User: The target is a plasmid stabilization protein from Alphaproteobacteria.

Target sequence: MQTVELSAKALKQLRSLPLVDRDVLLNKLQTFAQTGRGDVKKLKGSHFFRLRHGDWRAVFDRKDNVLFVLDIAHRRDIYK

Starting nanobody, numbered sequentially: QVQLVESGGGLVQPGRSLRLSCAASGYPIEPPEMAWYRQAPGKQRELVASIFRYGITAYADSVKGRFTISRDNGKNTVYLQMNSLKPEDTAVYYCNVDDDGYWGQGTQVTVSS

Backbone model:
Amino acid sequence: MQTVELSAKALKQLRSLPLVDRDVLLNKLQTFAQTGRGDVKKLKGSHFFRLRHGDWRAVFDRKDNVLFVLDIAHRRDIYK
Amino acid sequence: QVQLVESGGGLVQPGRSLRLSCAASGYPIEPPEMAWYRQAPGKQRELVASIFRYGITAYADSVKGRFTISRDNGKNTVYLQMNSLKPEDTAVYYCNVDDDGYWGQGTQVTVSS
């Protein structure tokens, strides 16, 4: 029922990923939006969530039936 | 071989709506990403919206909440519903597939009072 939307920043970050990781990460975001299933963790001290695929992380907000992705980065680079 | 045909542009008053279409042919499989770009005279081509095969979208901040991108996976067709049009939206609109180097002729959108 939820839609998935990327910020302009997250889109640019996504386009820098290897093609296979790009596709898997998008599929996992969509699966979480539809089913609530996935490797997702709420970030302490915020209303943001983090979805993991291997070494890649997507940070998103959930509001108004939209899963809004703010950042996509390697675990080493996330929150820098 | 690869062809992109944009349509649906026109001259409209501010606050009105237009719906753009783009048909993509010559692609052997359903493209993972389709997108709309625009270019006003003397400006760089800029991303307006993207849509991925799973229906995941992205929008430029200047159009968010006013424009809606959608796709028809069965036809390799992408649409842009443009509501609450402003003079600043005046540009030639182009579609693109997989951020590759092929561009159609574009469709002119002019928003003028």

All structures and binding effects here are computed predictions, not measurements.

The binder's Thr57, in CDR2, forms backbone hydrogen bonds with target Val4 and Leu6. True or false: Thr57→Ser changes predicted binding very little.

Expert: True. Serine keeps both backbone bonds, so threonine's methyl group seems dispensable. The starting nanobody remains the working design.

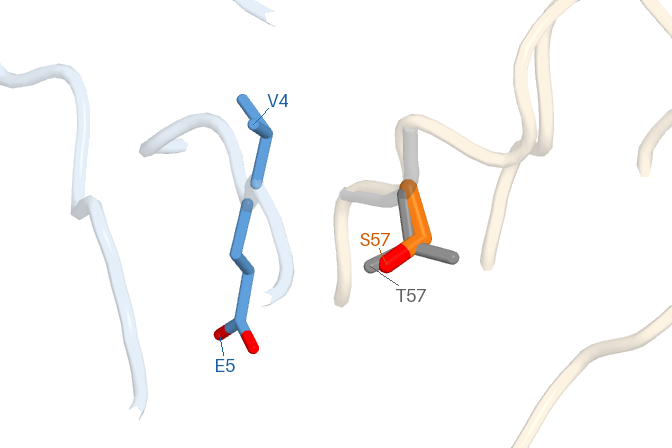
Thr57→Ser beside target Val4 and Glu5, with the old side chain gray, the new one orange and target residues blue. Each close-up shows one of several predicted models, with close polar atoms joined by dashes; a bond that most other predictions lack is treated as absent in the text.

User: Phe52 rests against target Leu6, Leu11, Leu14 and Leu26. Would Phe52→Tyr make a stronger or weaker candidate?

Expert: Much weaker, the predictions suggest, with no reliable binding pose. The added hydroxyl probably finds neither room nor a polar partner among those leucines.

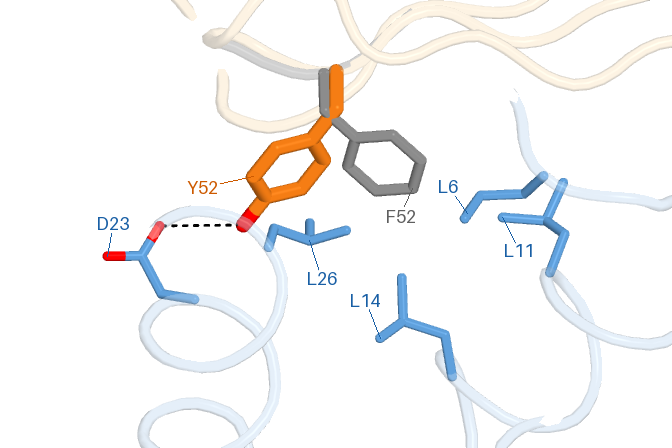
Phe52→Tyr with target Leu6, Leu11, Leu14 and Leu26.

User: Tyr54 hydrogen-bonds to target Asp23 and also touches Leu26, Asn27 and Gln30. Say we introduce Tyr54→Asp: gain, loss or no real change?

Expert: A large predicted loss, leaving the pose uncertain. Aspartate gives up the ring's packing and brings a negative charge that target Asp23 may repel.

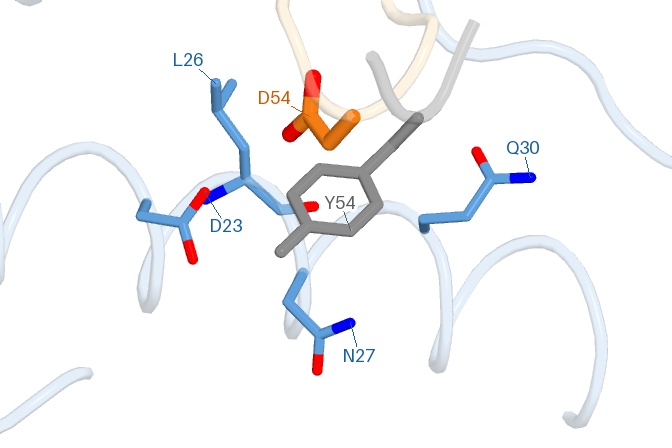
Tyr54→Asp laid onto the earlier pose, with target Asp23, Leu26, Asn27 and Gln30.

User: Thr57 pairs with the backbone of target Val4 and Leu6. Would Thr57→Asn bind any differently?

Expert: Yes, more weakly in the prediction. Only the bond to target Leu6 survives. Asparagine may suit an extended strand less well than threonine or serine.

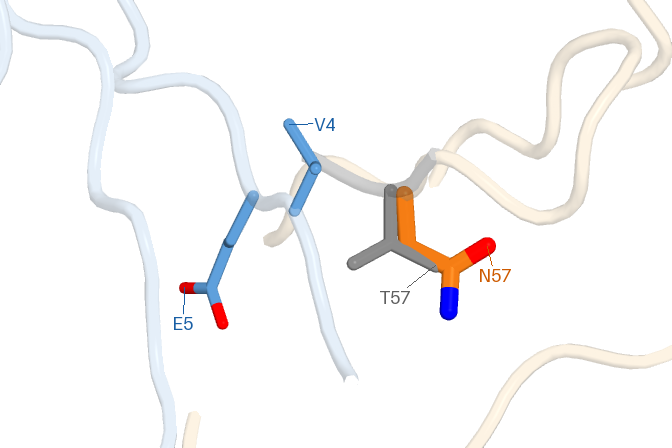
Thr57→Asn beside target Val4 and Glu5.

User: Asp99, in CDR3, only grazes target Arg15. True or false: Asp99→Asn makes little difference to predicted binding.

Expert: False; predicted binding improves, and Asn99 joins the working design. It packs against target Arg15. Losing a negative charge beside arginine is a surprising way to gain, but the closer contact may matter more.

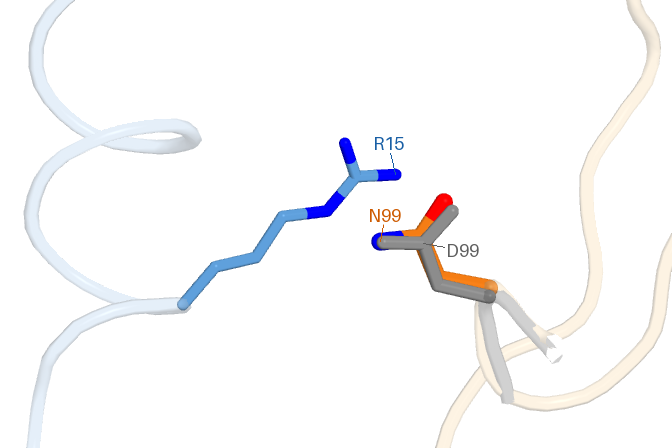
Asp99→Asn beside target Arg15.

User: With Asn99 lying against target Arg15, is Asn99→Phe a stronger or weaker candidate?

Expert: Weaker, by prediction, so Asn99 stays. Phenylalanine also packs against that arginine, so the contacts don't explain the drop. A small, neutral amide may simply fit better.

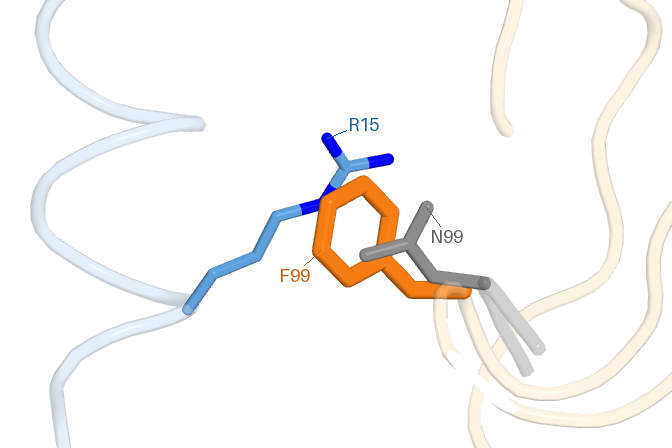
Asn99→Phe beside target Arg15.

User: Ile56 nestles against target Val4, Leu6 and Leu26. Suppose we make Ile56→Tyr: gain, loss or no real change?

Expert: A large computed loss, with no dependable pose. The aromatic ring is probably too bulky for this hydrophobic recess.

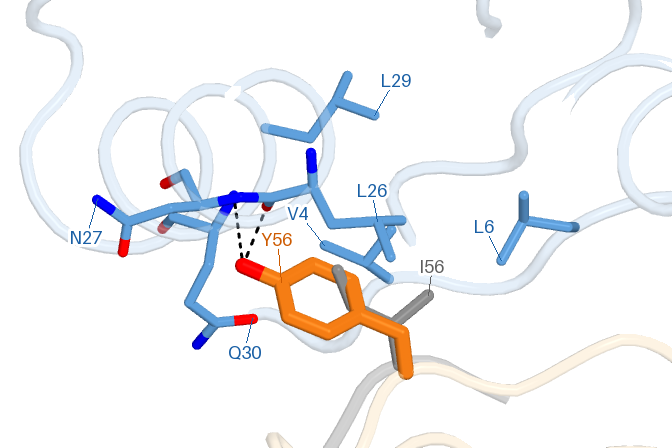
Ile56→Tyr with target Val4, Leu6, Leu26 and Leu29.

User: At the same site, would Ile56→Met bind any differently?

Expert: Yes, far more weakly in the model, again without a settled pose. Methionine is hydrophobic but long and flexible, which suggests isoleucine's compact, branched shape matters.

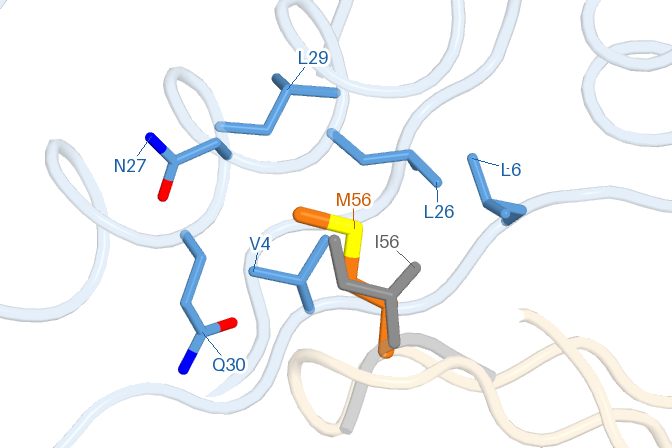
Ile56→Met with target Val4, Leu6, Leu26 and Leu29.

User: Tyr54 still contacts target Asp23, Leu26, Asn27 and Gln30. True or false: Tyr54→Val barely alters predicted binding.

Expert: False; binding is predicted to improve, and Val54 is carried forward. It packs against target Gln30 and hydrogen-bonds to it through the backbone. Meanwhile, binder Phe52 loses touch with target Leu6, and binder Arg53 loses its salt bridge to target Asp23. Shedding the large ring may let the loop settle more comfortably, outweighing those losses.

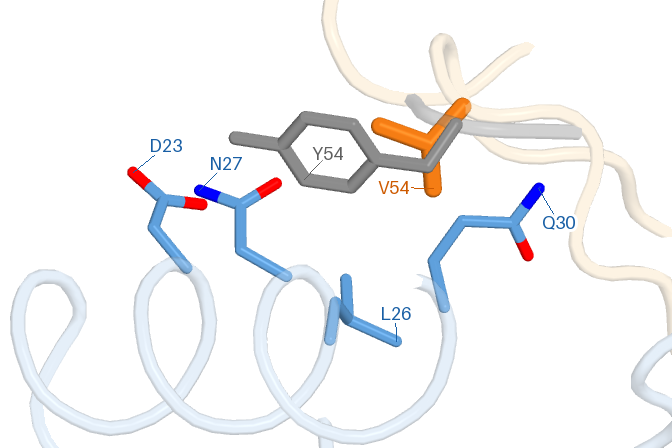
Tyr54→Val with target Asp23, Leu26, Asn27 and Gln30.

User: Ser50 now just brushes target Leu11 and Arg15. Would Ser50→Phe be a stronger or weaker candidate?

Expert: Far weaker, according to the prediction. The ring packs against both residues, but binder Glu33 switches its salt bridge from target Arg15 to Arg22, and binder Lys64 loses its bridge to target Glu5. The bulk probably pushes the partners out of alignment.

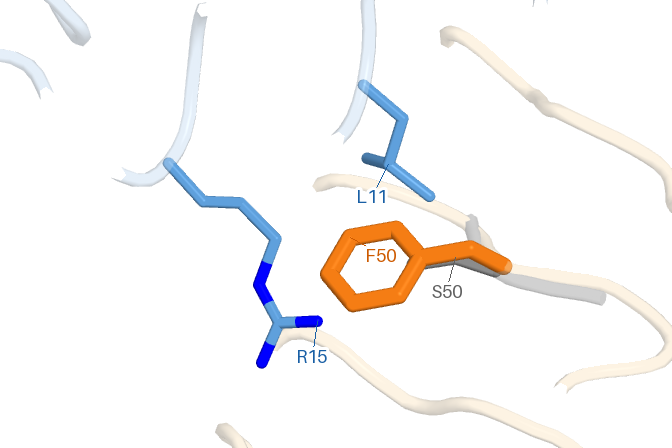
Ser50→Phe with target Leu11 and Arg15.

User: Phe52 currently touches target Leu11, Leu14 and Leu26. Say we engineer Phe52→Leu: gain, loss or no real change?

Expert: A predicted loss. Leucine keeps target Leu11 and Leu26 but misses Leu14, apparently underfilling the pocket.

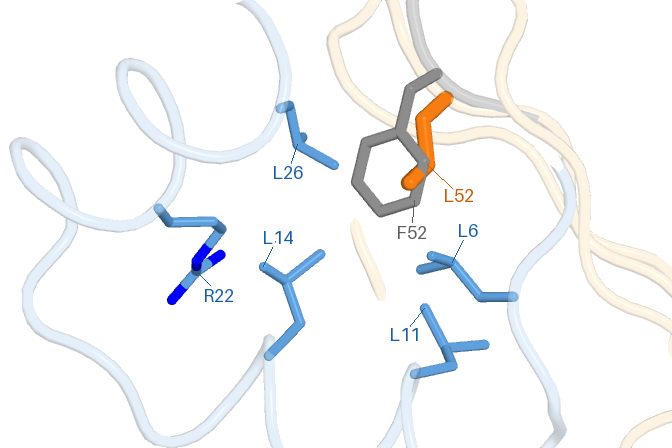
Phe52→Leu with target Leu6, Leu11, Leu14 and Leu26.

User: Ile56 still sits against target Val4, Leu6 and Leu26. With Val54 in place, would Ile56→Met bind differently from the working design?

Expert: Yes, far more weakly in the prediction, with no trustworthy pose. The smaller neighbour seems to do nothing to accommodate methionine.

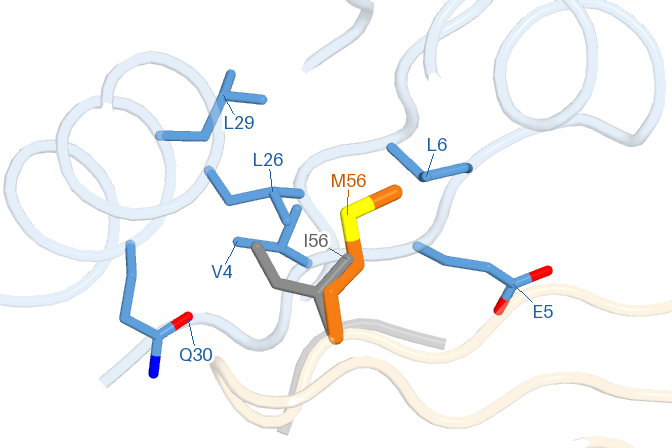
Ile56→Met laid onto the earlier pose, with target Val4, Leu6 and Leu26.

User: True or false: Ile56→Lys, at that same spot, leaves predicted binding nearly unchanged.

Expert: False; predicted binding deteriorates sharply and no clear pose emerges. Burying a charge among hydrophobic side chains is likely costly, on top of losing isoleucine's shape.

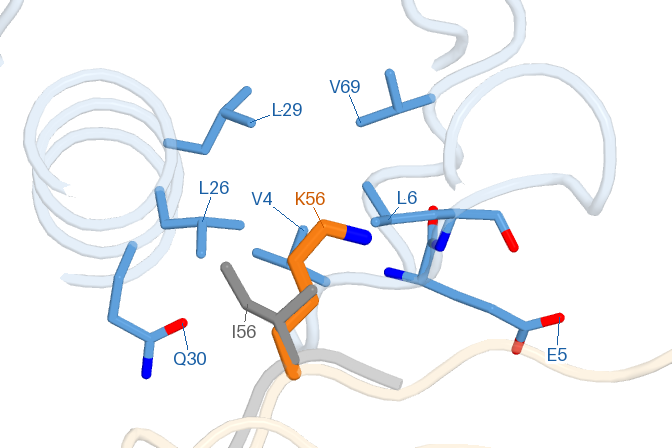
Ile56→Lys laid onto the earlier pose, with target Val4, Leu6, Leu26 and Val69.

User: Pro32, in CDR1, has no lasting contact with the target. Is Pro32→Glu a stronger or weaker candidate?

Expert: Stronger, the model suggests, so Glu32 enters the working design. It lies near target Asp23, a like charge, so the contacts don't account for the gain. Replacing proline might relax the loop, or nearby target Arg22 might offset the repulsion.

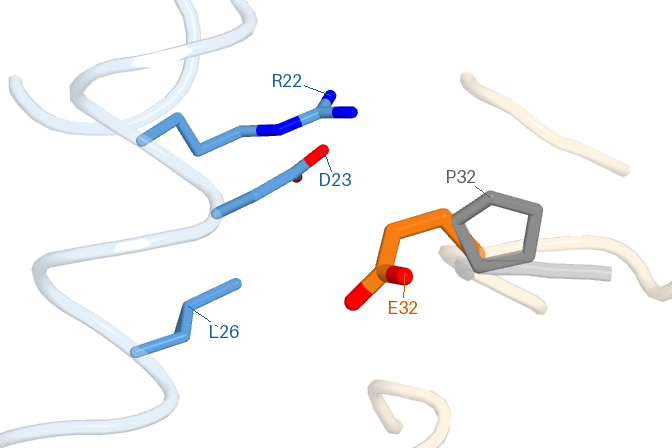
Pro32→Glu with target Arg22, Asp23 and Leu26.

User: Phe52 keeps its contacts with target Leu11, Leu14 and Leu26. Suppose we make Phe52→Leu alongside Glu32: gain, loss or no real change?

Expert: A large predicted loss this round. Leucine now reaches only target Leu26, reinforcing the idea that the pocket needs phenylalanine's broad, nonpolar ring.

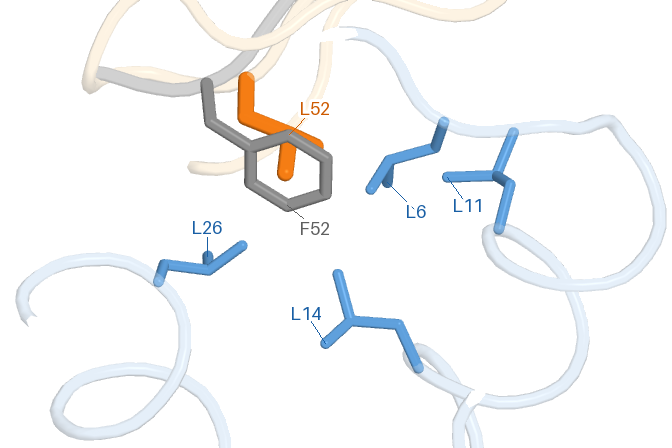
Phe52→Leu with target Leu6, Leu11, Leu14 and Leu26.

User: Would Ile56→Leu, against target Val4, Leu6 and Leu26, bind any differently?

Expert: Yes, much more weakly in the model. Leucine keeps target Val4 and Leu26 and adds Leu29 and Gln30, but loses Leu6. The two side chains are the same size, so the position of the branch probably decides the fit.

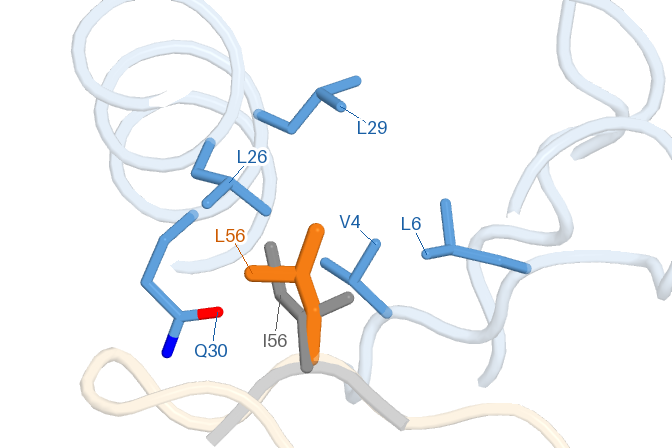
Ile56→Leu with target Val4, Leu6, Leu26, Leu29 and Gln30.

User: Ala58 touches target Leu6 and Leu11. True or false: Ala58→Phe has little effect on predicted binding.

Expert: True, so Ala58 stays. The ring keeps both contacts and adds target Ser7 and Ala8, while binder Phe52 slips away from target Leu14. The gains and the loss may cancel.

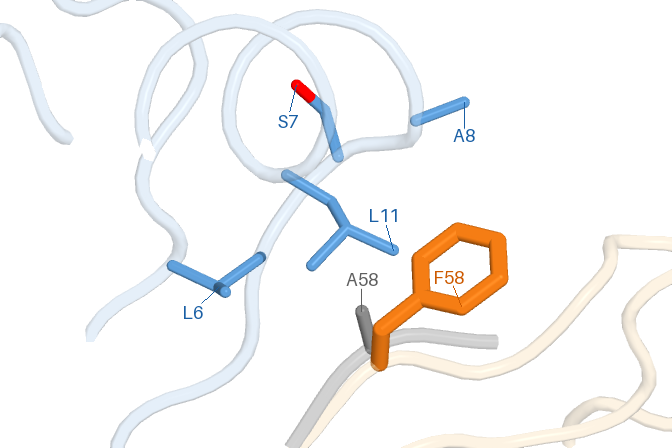
Ala58→Phe with target Leu6, Ser7, Ala8 and Leu11.

User: Returning to Ile56, among target Val4, Leu6 and Leu26, would Ile56→Asn be a stronger or weaker candidate?

Expert: Far weaker, as computed, and without a convincing pose. A polar amide likely loses the hydrophobic packing and finds few hydrogen-bond partners there.

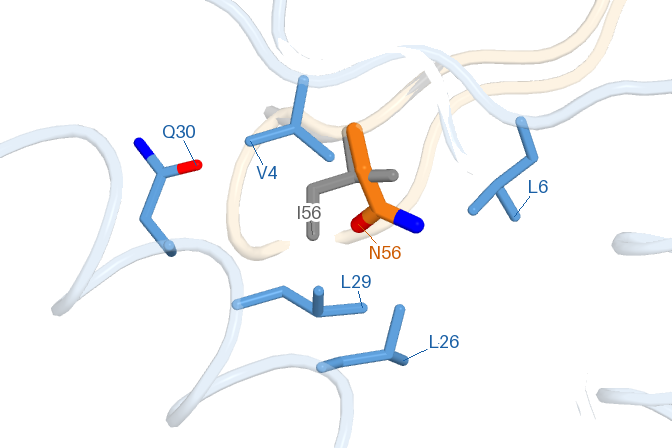
Ile56→Asn laid onto the earlier pose, with target Val4, Leu6 and Leu26.

User: Val54 packs against target Gln30 and makes a backbone hydrogen bond to it. Say we introduce Val54→Gln: gain, loss or no real change?

Expert: No real predicted change, so Val54 stays. Glutamine hydrogen-bonds to target Asp23 and Asn27 and packs against Leu26 and Asn27, while binder Glu32 gains a salt bridge to target Arg22. These seem to compensate for the lost contacts with target Gln30.

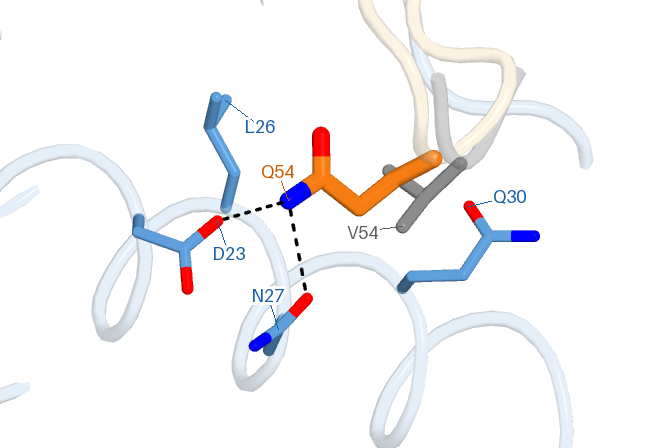
Val54→Gln with target Asp23, Leu26, Asn27 and Gln30.

User: Which design comes out best overall?

Expert: The one carrying Pro32→Glu/Tyr54→Val/Asp99→Asn. It is predicted to bind far better than the starting nanobody, with a confidently modelled interface.

Final sequence: QVQLVESGGGLVQPGRSLRLSCAASGYPIEPEEMAWYRQAPGKQRELVASIFRVGITAYADSVKGRFTISRDNGKNTVYLQMNSLKPEDTAVYYCNVDNDGYWGQGTQVTVSS

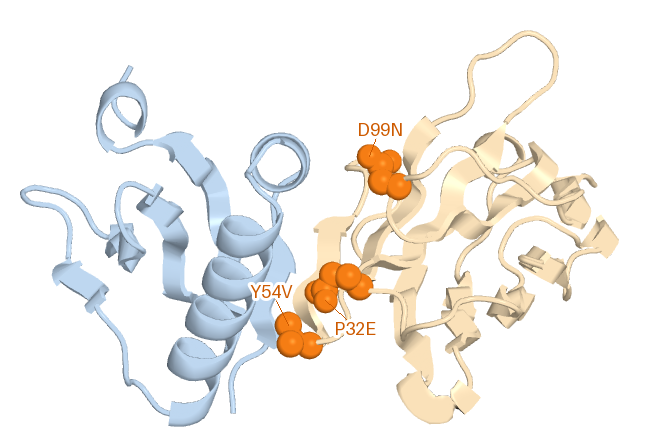
The final complex, target pale blue and binder pale orange, with Pro32→Glu/Tyr54→Val/Asp99→Asn as orange spheres.

User: What does this target want from a binder?

Expert: The predictions favor a closely fitted hydrophobic core from CDR2: Phe52 against target Leu11, Leu14 and Leu26, and Ile56 against target Val4, Leu6 and Leu26. Every replacement tried at either position fares worse, even hydrophobic ones. Beside them, threonine or serine at binder position 57 supports backbone pairing with the target's Val4 and Leu6.

Around that core, the best design has binder Glu33 salt-bridging to target Arg15, with Tyr37 hydrogen-bonding to that arginine and Asn99 packing against it. Binder Tyr59 rests on target Glu5, and Lys64 forms a salt bridge to it. Of these binder positions only 99 is varied, and neutral asparagine beats both aspartate and phenylalanine.

The binder's edges allow more choice. The predictions favor valine or glutamine at 54, accept alanine or phenylalanine at 58, and prefer glutamate to proline at 32, for unclear reasons. They argue against a bulky ring at 50, aspartate at 54, asparagine at 57, and any change in shape or polarity at 52 or 56.